Engineer: The target is the archaeal small ribosomal subunit protein uS10: MSKARIRLESQNCADLDAVCNQIRDIAVRAGVELKGPVPLPTKKLRISTRKTPCGDGSDTYEKWEMRIHKRLIEITADDRIMREVMRIRIPDSVHVEMTLG

The starting binder is a nanobody: QVQLVESGGGLVQAGGSLRLSCAASGFTSSDQVTAWFRRAPGKEREFVAAINWSPSMTFYTDSVKGRFTISRDHAKNTVSLQMNSLRPEDTAVYYCATKRIDDDYDYWGQGTRVTVSA

In silico complex, binder last:
């Protein structure tokens, strides 16, 4: 058995929470201990984009703020559980990083 | 059928960086997992990092977390391992391996040697 620390991040909270729920369901079915999901500080990204110009030769920039929401889950896992986690269909908006101890 | 060719190994001083690449041919699957393993002299092979196909998931052993970054380039059909802050204990032959999620790692490269001098 090893500990897996699972870090999830997404711009879309609904997609993020859905993936966290699937991981919890795997843990419940397997009877292993799960800690979390713990919300982590939201990462904010600022993006400057060029607006469609209304006038020739004028550059106008629009600032956008992107919020990246993060969750941390800890699970005690073996090879079978990790294969179940790898089968989760992950939306394109969600990224998952695992550390195996 | 599946061929894996590693590259990027070499000699580097402690604190330095190397980037390993694993080029795959003859195999494409959306449930593919590609991993790096390493074998130090006198030790058994150990897991280093892995990445799935999409590549929405990455996996790291604890000893390399924060120093190594695995990535996939679909256009080149390659998986790379960026190794930063290298230490002498990272000295090993690094192997690329691939499998489908439900399989074992059955396809392996020949390995690329990484030596980290003090």
């Amino acid at each position: 058995m090893s500990k897996a620390r699972i870090r999830l991040e997404s711009q879309n909270c609904a997609d993020l929470d859905a993936v966290c729920n699937q991981i919890r369901d795997i843990a419940v079915r397997a009877g292993v201990e799960l800690k979390g999901p713990v919300p982590l500080p939201t990462k904010k990204l600022r993006i400057s984009t060029r607006k469609t110009p209304c006038g020739d030769g004028s550059d106008t920039y629009e600032k956008w703020e992107m919020r990246i929401h993060k969750r941390l889950i800890e699970i005690t896992a073996d090879d079978r559980i990790m294969r179940e986690v790898m089968r989760i269909r992950i939306p394109d908006s969600v990224h998952v990083e695992m550390t195996l101890g | 059928q599946v061929q894996l060719v590693e590259s990027g190994g070499g000699l580097v001083q402690a604190g330095g960086s190397l980037r390993l690449s694993c080029a795959a041919s003859g195999f494409t699957s959306s449930d593919q997992v590609t991993a790096w393993f390493r074998r130090a002299p006198g030790k058994e092979r150990e897991f280093v990092a892995a990445i799935n196909w999409s590549p929405s998931m990455t996996f790291y052993t604890d000893s390399v977390k924060g120093r190594f970054t695995i990535s996939r380039d679909h256009a080149k059909n390659t998986v790379s391992l960026q190794m930063n802050s290298l230490r002498p204990e990272d000295t090993a032959v690094y192997y690329c391996a691939t499998k489908r999620i439900d399989d074992d790692y059955d396809y392996w490269g020949q390995g690329t040697r990484v030596t980290v001098s003090a």

How does it sit on the target?

Analyst: Every structure and change in binding here is a prediction, with nothing measured. Numbering is sequential along each chain, with no antibody scheme. The binder's CDR2 and adjoining framework form backbone hydrogen bonds along a target strand, at Val96, Met98 and Leu100. Binder Met57 and Phe59 cover a hydrophobic patch around target Met86. In CDR3, Asp102, Asp103 and Asp104 meet the target's helical Arg83 and Arg87.

Engineer: Would the first candidate, with T58Y, F59E and D104L, hurt the binder's grip?

Analyst: Yes, predicted binding is far weaker, and no reliable pose emerges. Possible causes are a charge replacing binder Phe59 among the target's methionines and the removal of a salt bridge to target Arg83.

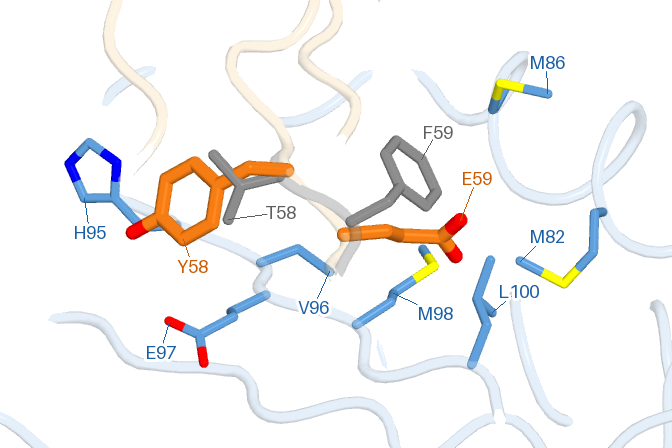
F59E and T58Y overlaid on the earlier pose, with old side chains gray, new ones orange and target residues, including Met86, Val96 and Met98, blue. In every panel, a dashed line is a polar contact in that particular model; a bond that most other predictions lack is treated as absent in the text.

Engineer: Does F59H with I101D bind less or more avidly than the start?

Analyst: Far less avidly, in the prediction, with no dependable pose. Both original side chains touch target Met86, so polar replacements probably suit that greasy surface poorly.

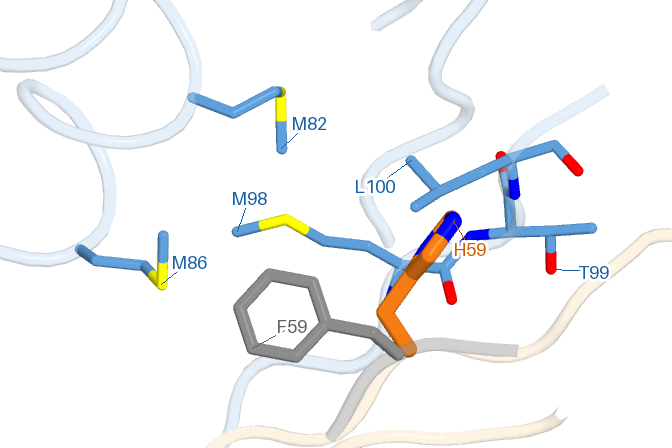
F59H overlaid on the earlier pose, near target Met82, Met86 and Met98.

Engineer: True or false: S56H alone would cost some binding.

Analyst: True, a large loss is predicted. Binder Ser56 lies against target Ile90 and pairs its backbone with target Val96. Histidine may fit badly in the loop as it stands, but its placement is too uncertain to tell.

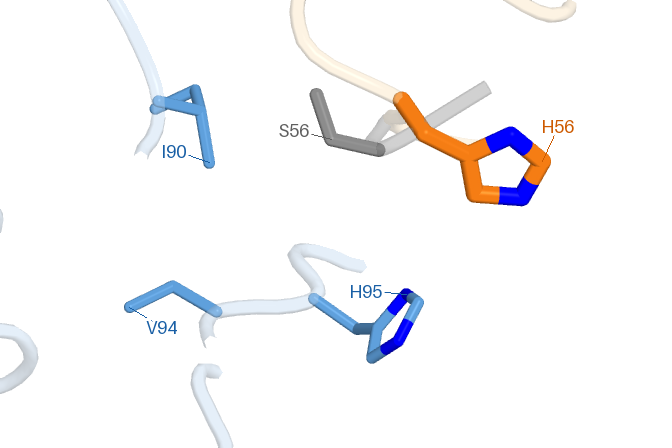
S56H overlaid on the earlier pose, near target Ile90, Val94 and His95.

Engineer: Characterise the outcome of N52I.

Analyst: Severely impaired binding is predicted. Asn52, in the binder's CDR2, has no stable target contact and the candidate has no trustworthy pose, so contacts leave this unexplained.

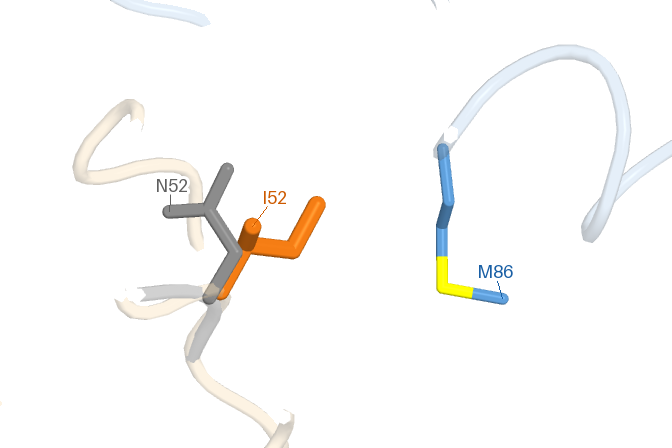
N52I overlaid on the earlier pose, beside target Met86.

Engineer: Would N52V with F59M weaken the grip?

Analyst: No, it is expected to improve it, and this becomes the current lead. Binder Val52 reaches target Met86, while Met59 keeps target Met86 and Met98 but gives up Met82. Binder Met57 adds target Val85 and Met98, and binder Pro55 meets target Ile90 as Ser56 loses its contacts. Small valine and flexible methionine may settle into the patch together, though neither mutation is isolated.

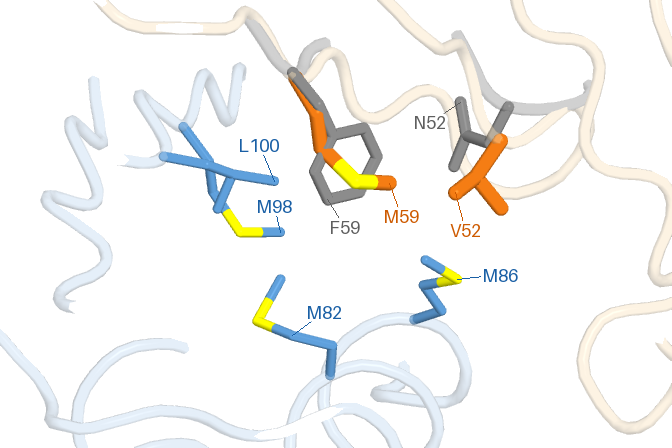
F59M and N52V beside target Met82, Met86 and Met98.

Engineer: With S29A, P55G and S56H, is binding less or more avid than the current lead's?

Analyst: More avid, by prediction, and all three carry forward. Binder His56 packs against and hydrogen-bonds to target Asp92, and restores the backbone bond to target Val96. Binder Ala29 and Gly55 make no lasting contact, and the salt bridge to target Arg5 goes. Since S56H alone hurts the starting design, glycine's flexibility or the preceding mutations may make room for it.

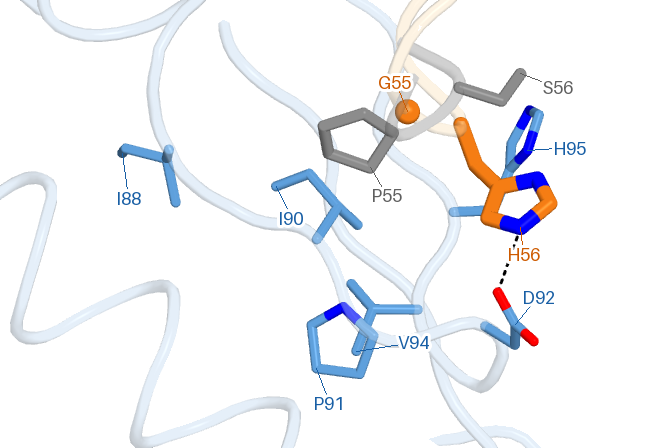
S56H and P55G near target Ile90, Asp92 and His95.

Engineer: True or false: M59V with D102N would sacrifice binding.

Analyst: False, predicted binding is about the same, and the current lead stays. Binder Val59 trades target Met86 for Leu100. Binder Asn102 loses the salt bridge to target Arg87 but keeps its backbone bond to Arg83. Binder Asp62 regains target Arg5, perhaps compensating.

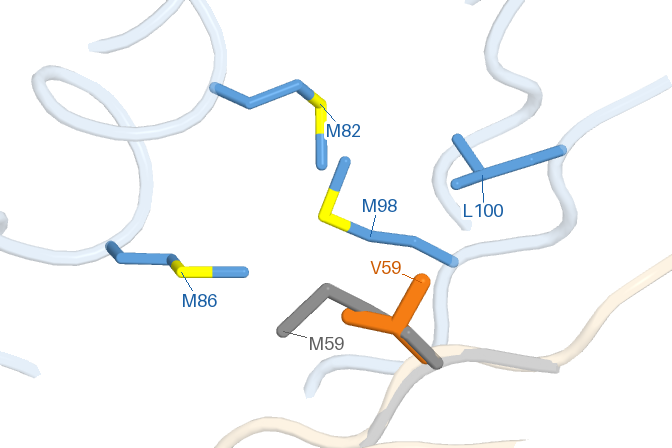
M59V among target Met86, Met98 and Leu100.

Engineer: How would you characterise W53Y?

Analyst: Computed binding improves, making this the current lead. Neither ring at binder position 53 steadily touches the target. However, binder Val33 now meets target Met86, and binder His56 gains target Ile90 and a hydrogen bond to the backbone of target Val94. The smaller ring may help neighbouring residues seat themselves.

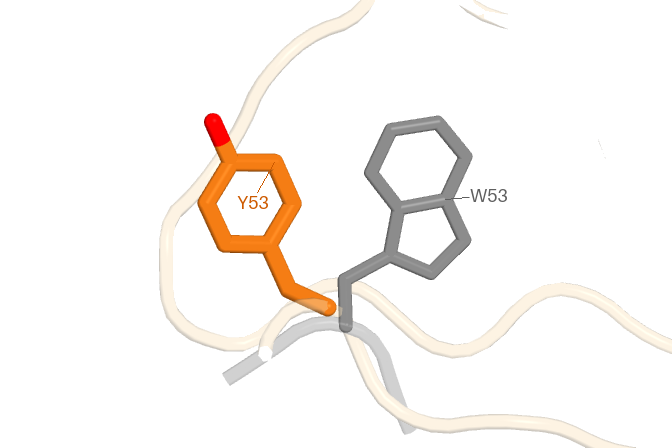
W53Y, with no target residue close enough to be drawn.

Engineer: Would H56S with M59F loosen the binder's hold?

Analyst: Yes, the predicted hold is much weaker. Binder Ser56 keeps target Ile90 and Val96 but lacks histidine's contacts with target Asp92, Val94 and His95. Binder Phe59 recovers target Met82, yet binder Val33 and Met57 lose target Met86 and Met98 respectively. Both lost hydrogen bonds and looser packing could contribute.

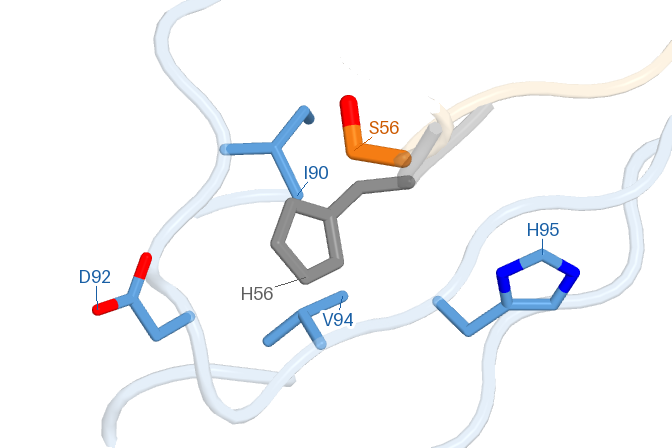
H56S near target Ile90, Asp92, Val94 and His95.

Engineer: Does M59F with K99N bind less or more avidly?

Analyst: Far less avidly, as modelled, with no reliable pose. Removing binder Lys99 might ease repulsion from target Arg83, but the pair shows no benefit. Rigid phenylalanine may fit the altered CDR2 poorly, or lysine may support CDR3.

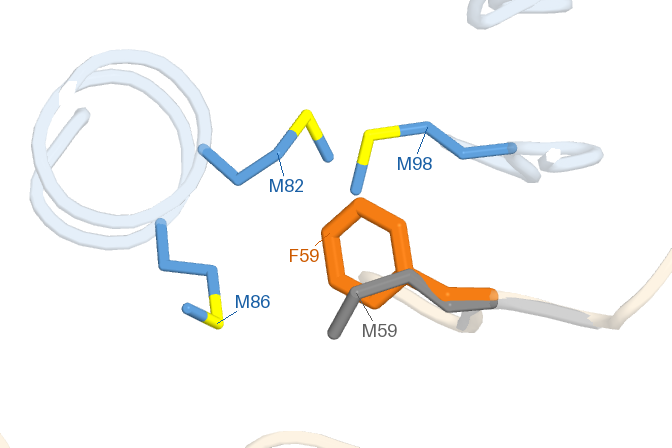
M59F overlaid on the earlier pose, near target Met82, Met86 and Met98.

Engineer: True or false: M57I with I101E would cost binding.

Analyst: True, the computed loss is large. Binder Ile57, shorter and branched, misses target Val85 and Met98. Binder Glu101 forms a salt bridge with target Arg87 but stops packing against Arg83 and Met86, and binder Asp103 loses its bond to target Arg83. The added charge pair apparently cannot replace that packing.

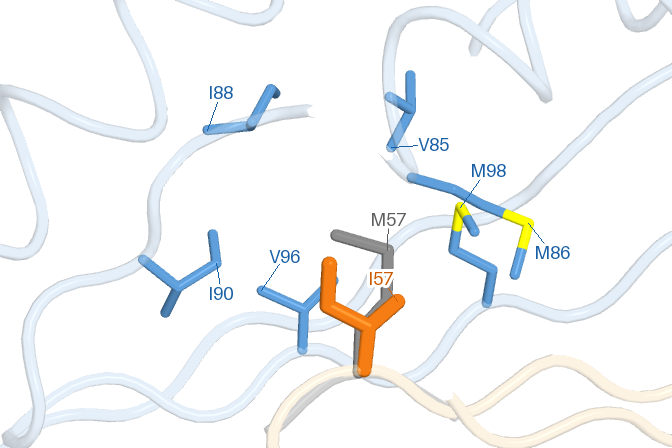
M57I among target Val85, Met86, Ile90 and Met98.

Engineer: Characterise G55L, T58A and D103N together.

Analyst: Predicted binding is greatly impaired. Binder Leu55 reaches target Met86 and Ile90, but binder Val33 and His56 lose their packing, and Ala58 lacks the backbone bond to target Val96. Binder Asn103 still bonds to target Arg83. Leucine may displace its neighbours, or alanine may support strand pairing less well than threonine.

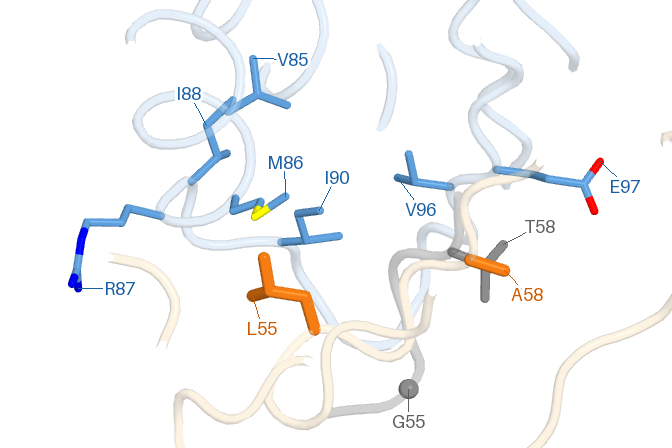
T58A and G55L near target Met86, Ile90 and Val96.

Engineer: Would V52N, H56S and M59F hurt the grip?

Analyst: Yes, they are expected to weaken it. Binder Asn52 leaves target Met86, Ser56 lacks histidine's side-chain hydrogen bonds, and binder Met57 loses target Val85 and Met98. The drop is smaller than for H56S and M59F without V52N, which suggests these positions depend on each other.

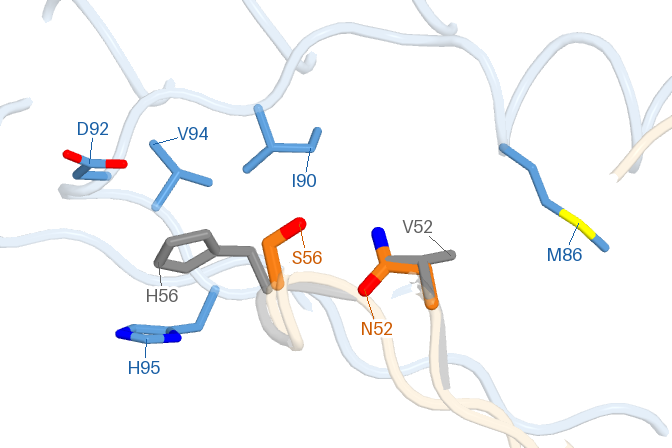
H56S and V52N near target Met86, Ile90 and Asp92.

Engineer: Is a candidate with S54N, H56S and M59F less or more avid than the current lead?

Analyst: Less avid, by prediction. Binder position 54 has no stable contact either way, while the links from position 56 to target Asp92, Val94 and His95 disappear again. Binder Met57 keeps target Met98 this time, which may soften the loss.

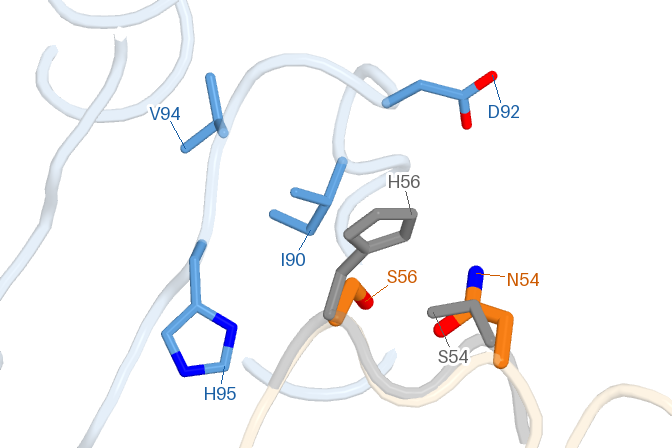
H56S and S54N near target Asp92, Val94 and His95.

Engineer: True or false: V52P, I101L and D104E would give up some binding.

Analyst: True, modelled binding falls. All three positions keep their partners, although binder His56 swaps its hydrogen bond from target Val94 to Asp92. The contacts explain little, though proline could strain CDR2.

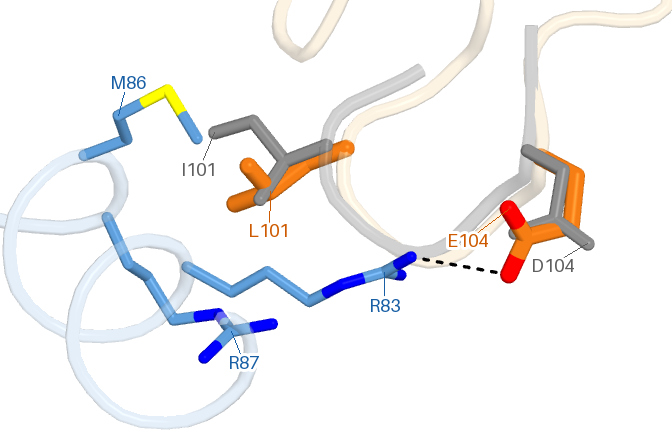
I101L and D104E beside target Arg83, Met86 and Arg87.

Engineer: What is the binding outcome of M57Y?

Analyst: Sharply impaired, in the prediction. Binder Met57 nestles among target Val85, Met86, Ile90, Val96 and Met98. With tyrosine the pose shifts, and the ring meets target Glu9, Gln11 and Ile68 instead. Binder Val33 and Met59 lose target Met86, and binder Phe47 loses target Leu100. The hydrophobic pocket probably cannot accommodate a bulky ring with a polar tip.

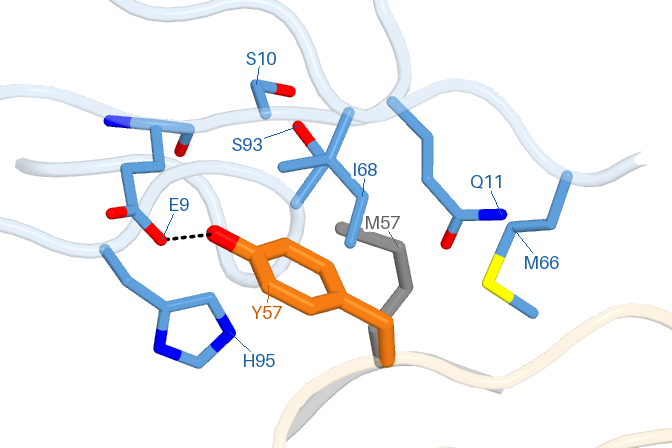
M57Y, with the old binder overlaid on the new pose, near target Glu9, Gln11 and Ile68.

Engineer: Would D102N with D104G hurt the binder's hold?

Analyst: Yes, a much weaker hold is predicted. The salt bridges to target Arg83 and Arg87 both vanish, though binder Asn102 hydrogen-bonds to the latter. Binder Asp103 also loses its bond to target Arg83. Since D102N is tolerated alongside M59V, the likelier cause is losing binder Asp104, or both charges at once.

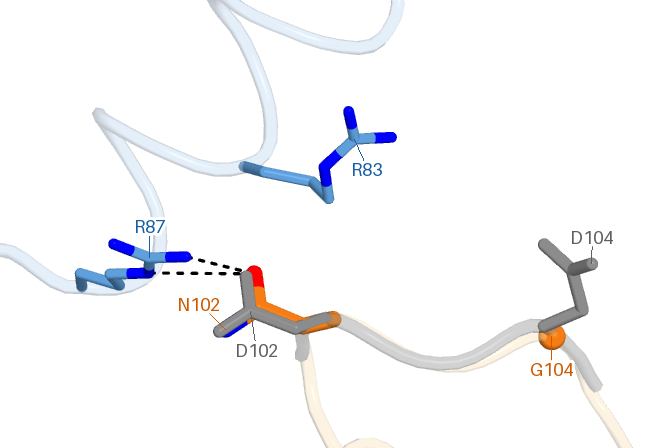
D102N and D104G beside target Arg83 and Arg87.

Engineer: Does I101L alone bind less or more avidly?

Analyst: About equally avidly, as computed, so the current lead stays. Leucine covers target Arg83, Met86 and Arg87 as isoleucine does, suggesting that either hydrophobic shape fits. That points to V52P or D104E as the source of the loss when all three are combined.

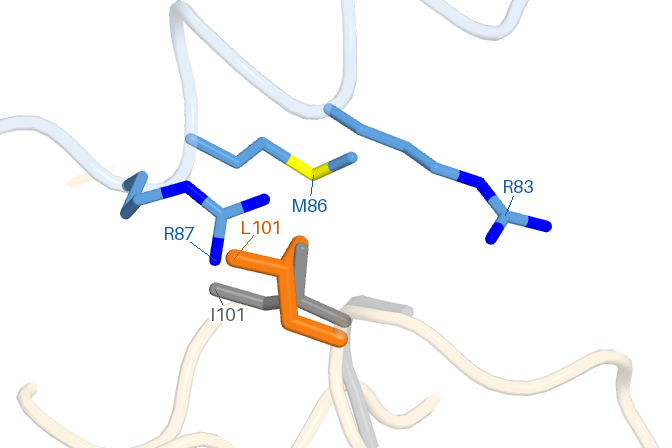
I101L beside target Arg83, Met86 and Arg87.

Engineer: Which design is best overall?

Analyst: The one carrying S29A, N52V, W53Y, P55G, S56H and F59M. Its interface is modelled with confidence, and it is predicted to bind far better than the start: QVQLVESGGGLVQAGGSLRLSCAASGFTASDQVTAWFRRAPGKEREFVAAIVYSGHMTMYTDSVKGRFTISRDHAKNTVSLQMNSLRPEDTAVYYCATKRIDDDYDYWGQGTRVTVSA

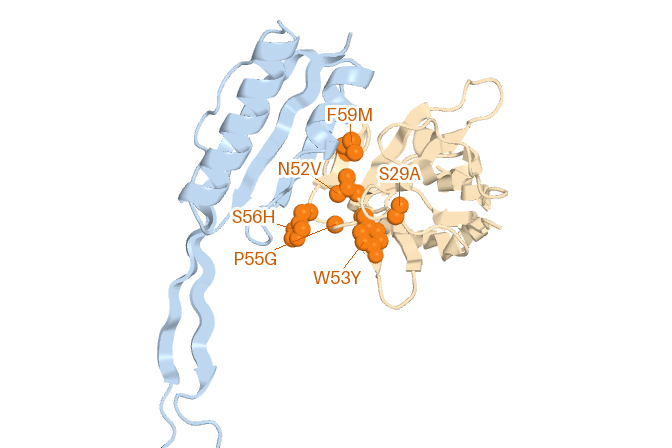
The whole final complex, with the target pale blue, the binder pale orange and side chains that differ from the start as orange spheres.

Engineer: What does this target want from a binder?

Analyst: The predictions favor backbone pairing from binder positions 56, 58, 60 and 62 to the target strand at Val96, Met98 and Leu100. Around target Met86, they favor nonaromatic hydrophobic side chains on the binder: valine at 52, methionine at 57, methionine or perhaps valine at 59, and isoleucine or leucine at 101. Binder His56 suits the target loop around Asp92, provided the surrounding CDR2 accommodates it, as it does with Val52, Tyr53, Gly55 and Met59. CDR3 is best kept acidic opposite target Arg83 and Arg87, probably at 104 above all.

They disfavor tyrosine at binder position 57 and, in the starting design, isoleucine at 52. Polar or charged residues at 59 and 101, leucine at 55, and a return to Ser56 and Phe59 also look unfavorable, though that evidence comes only from combined mutations.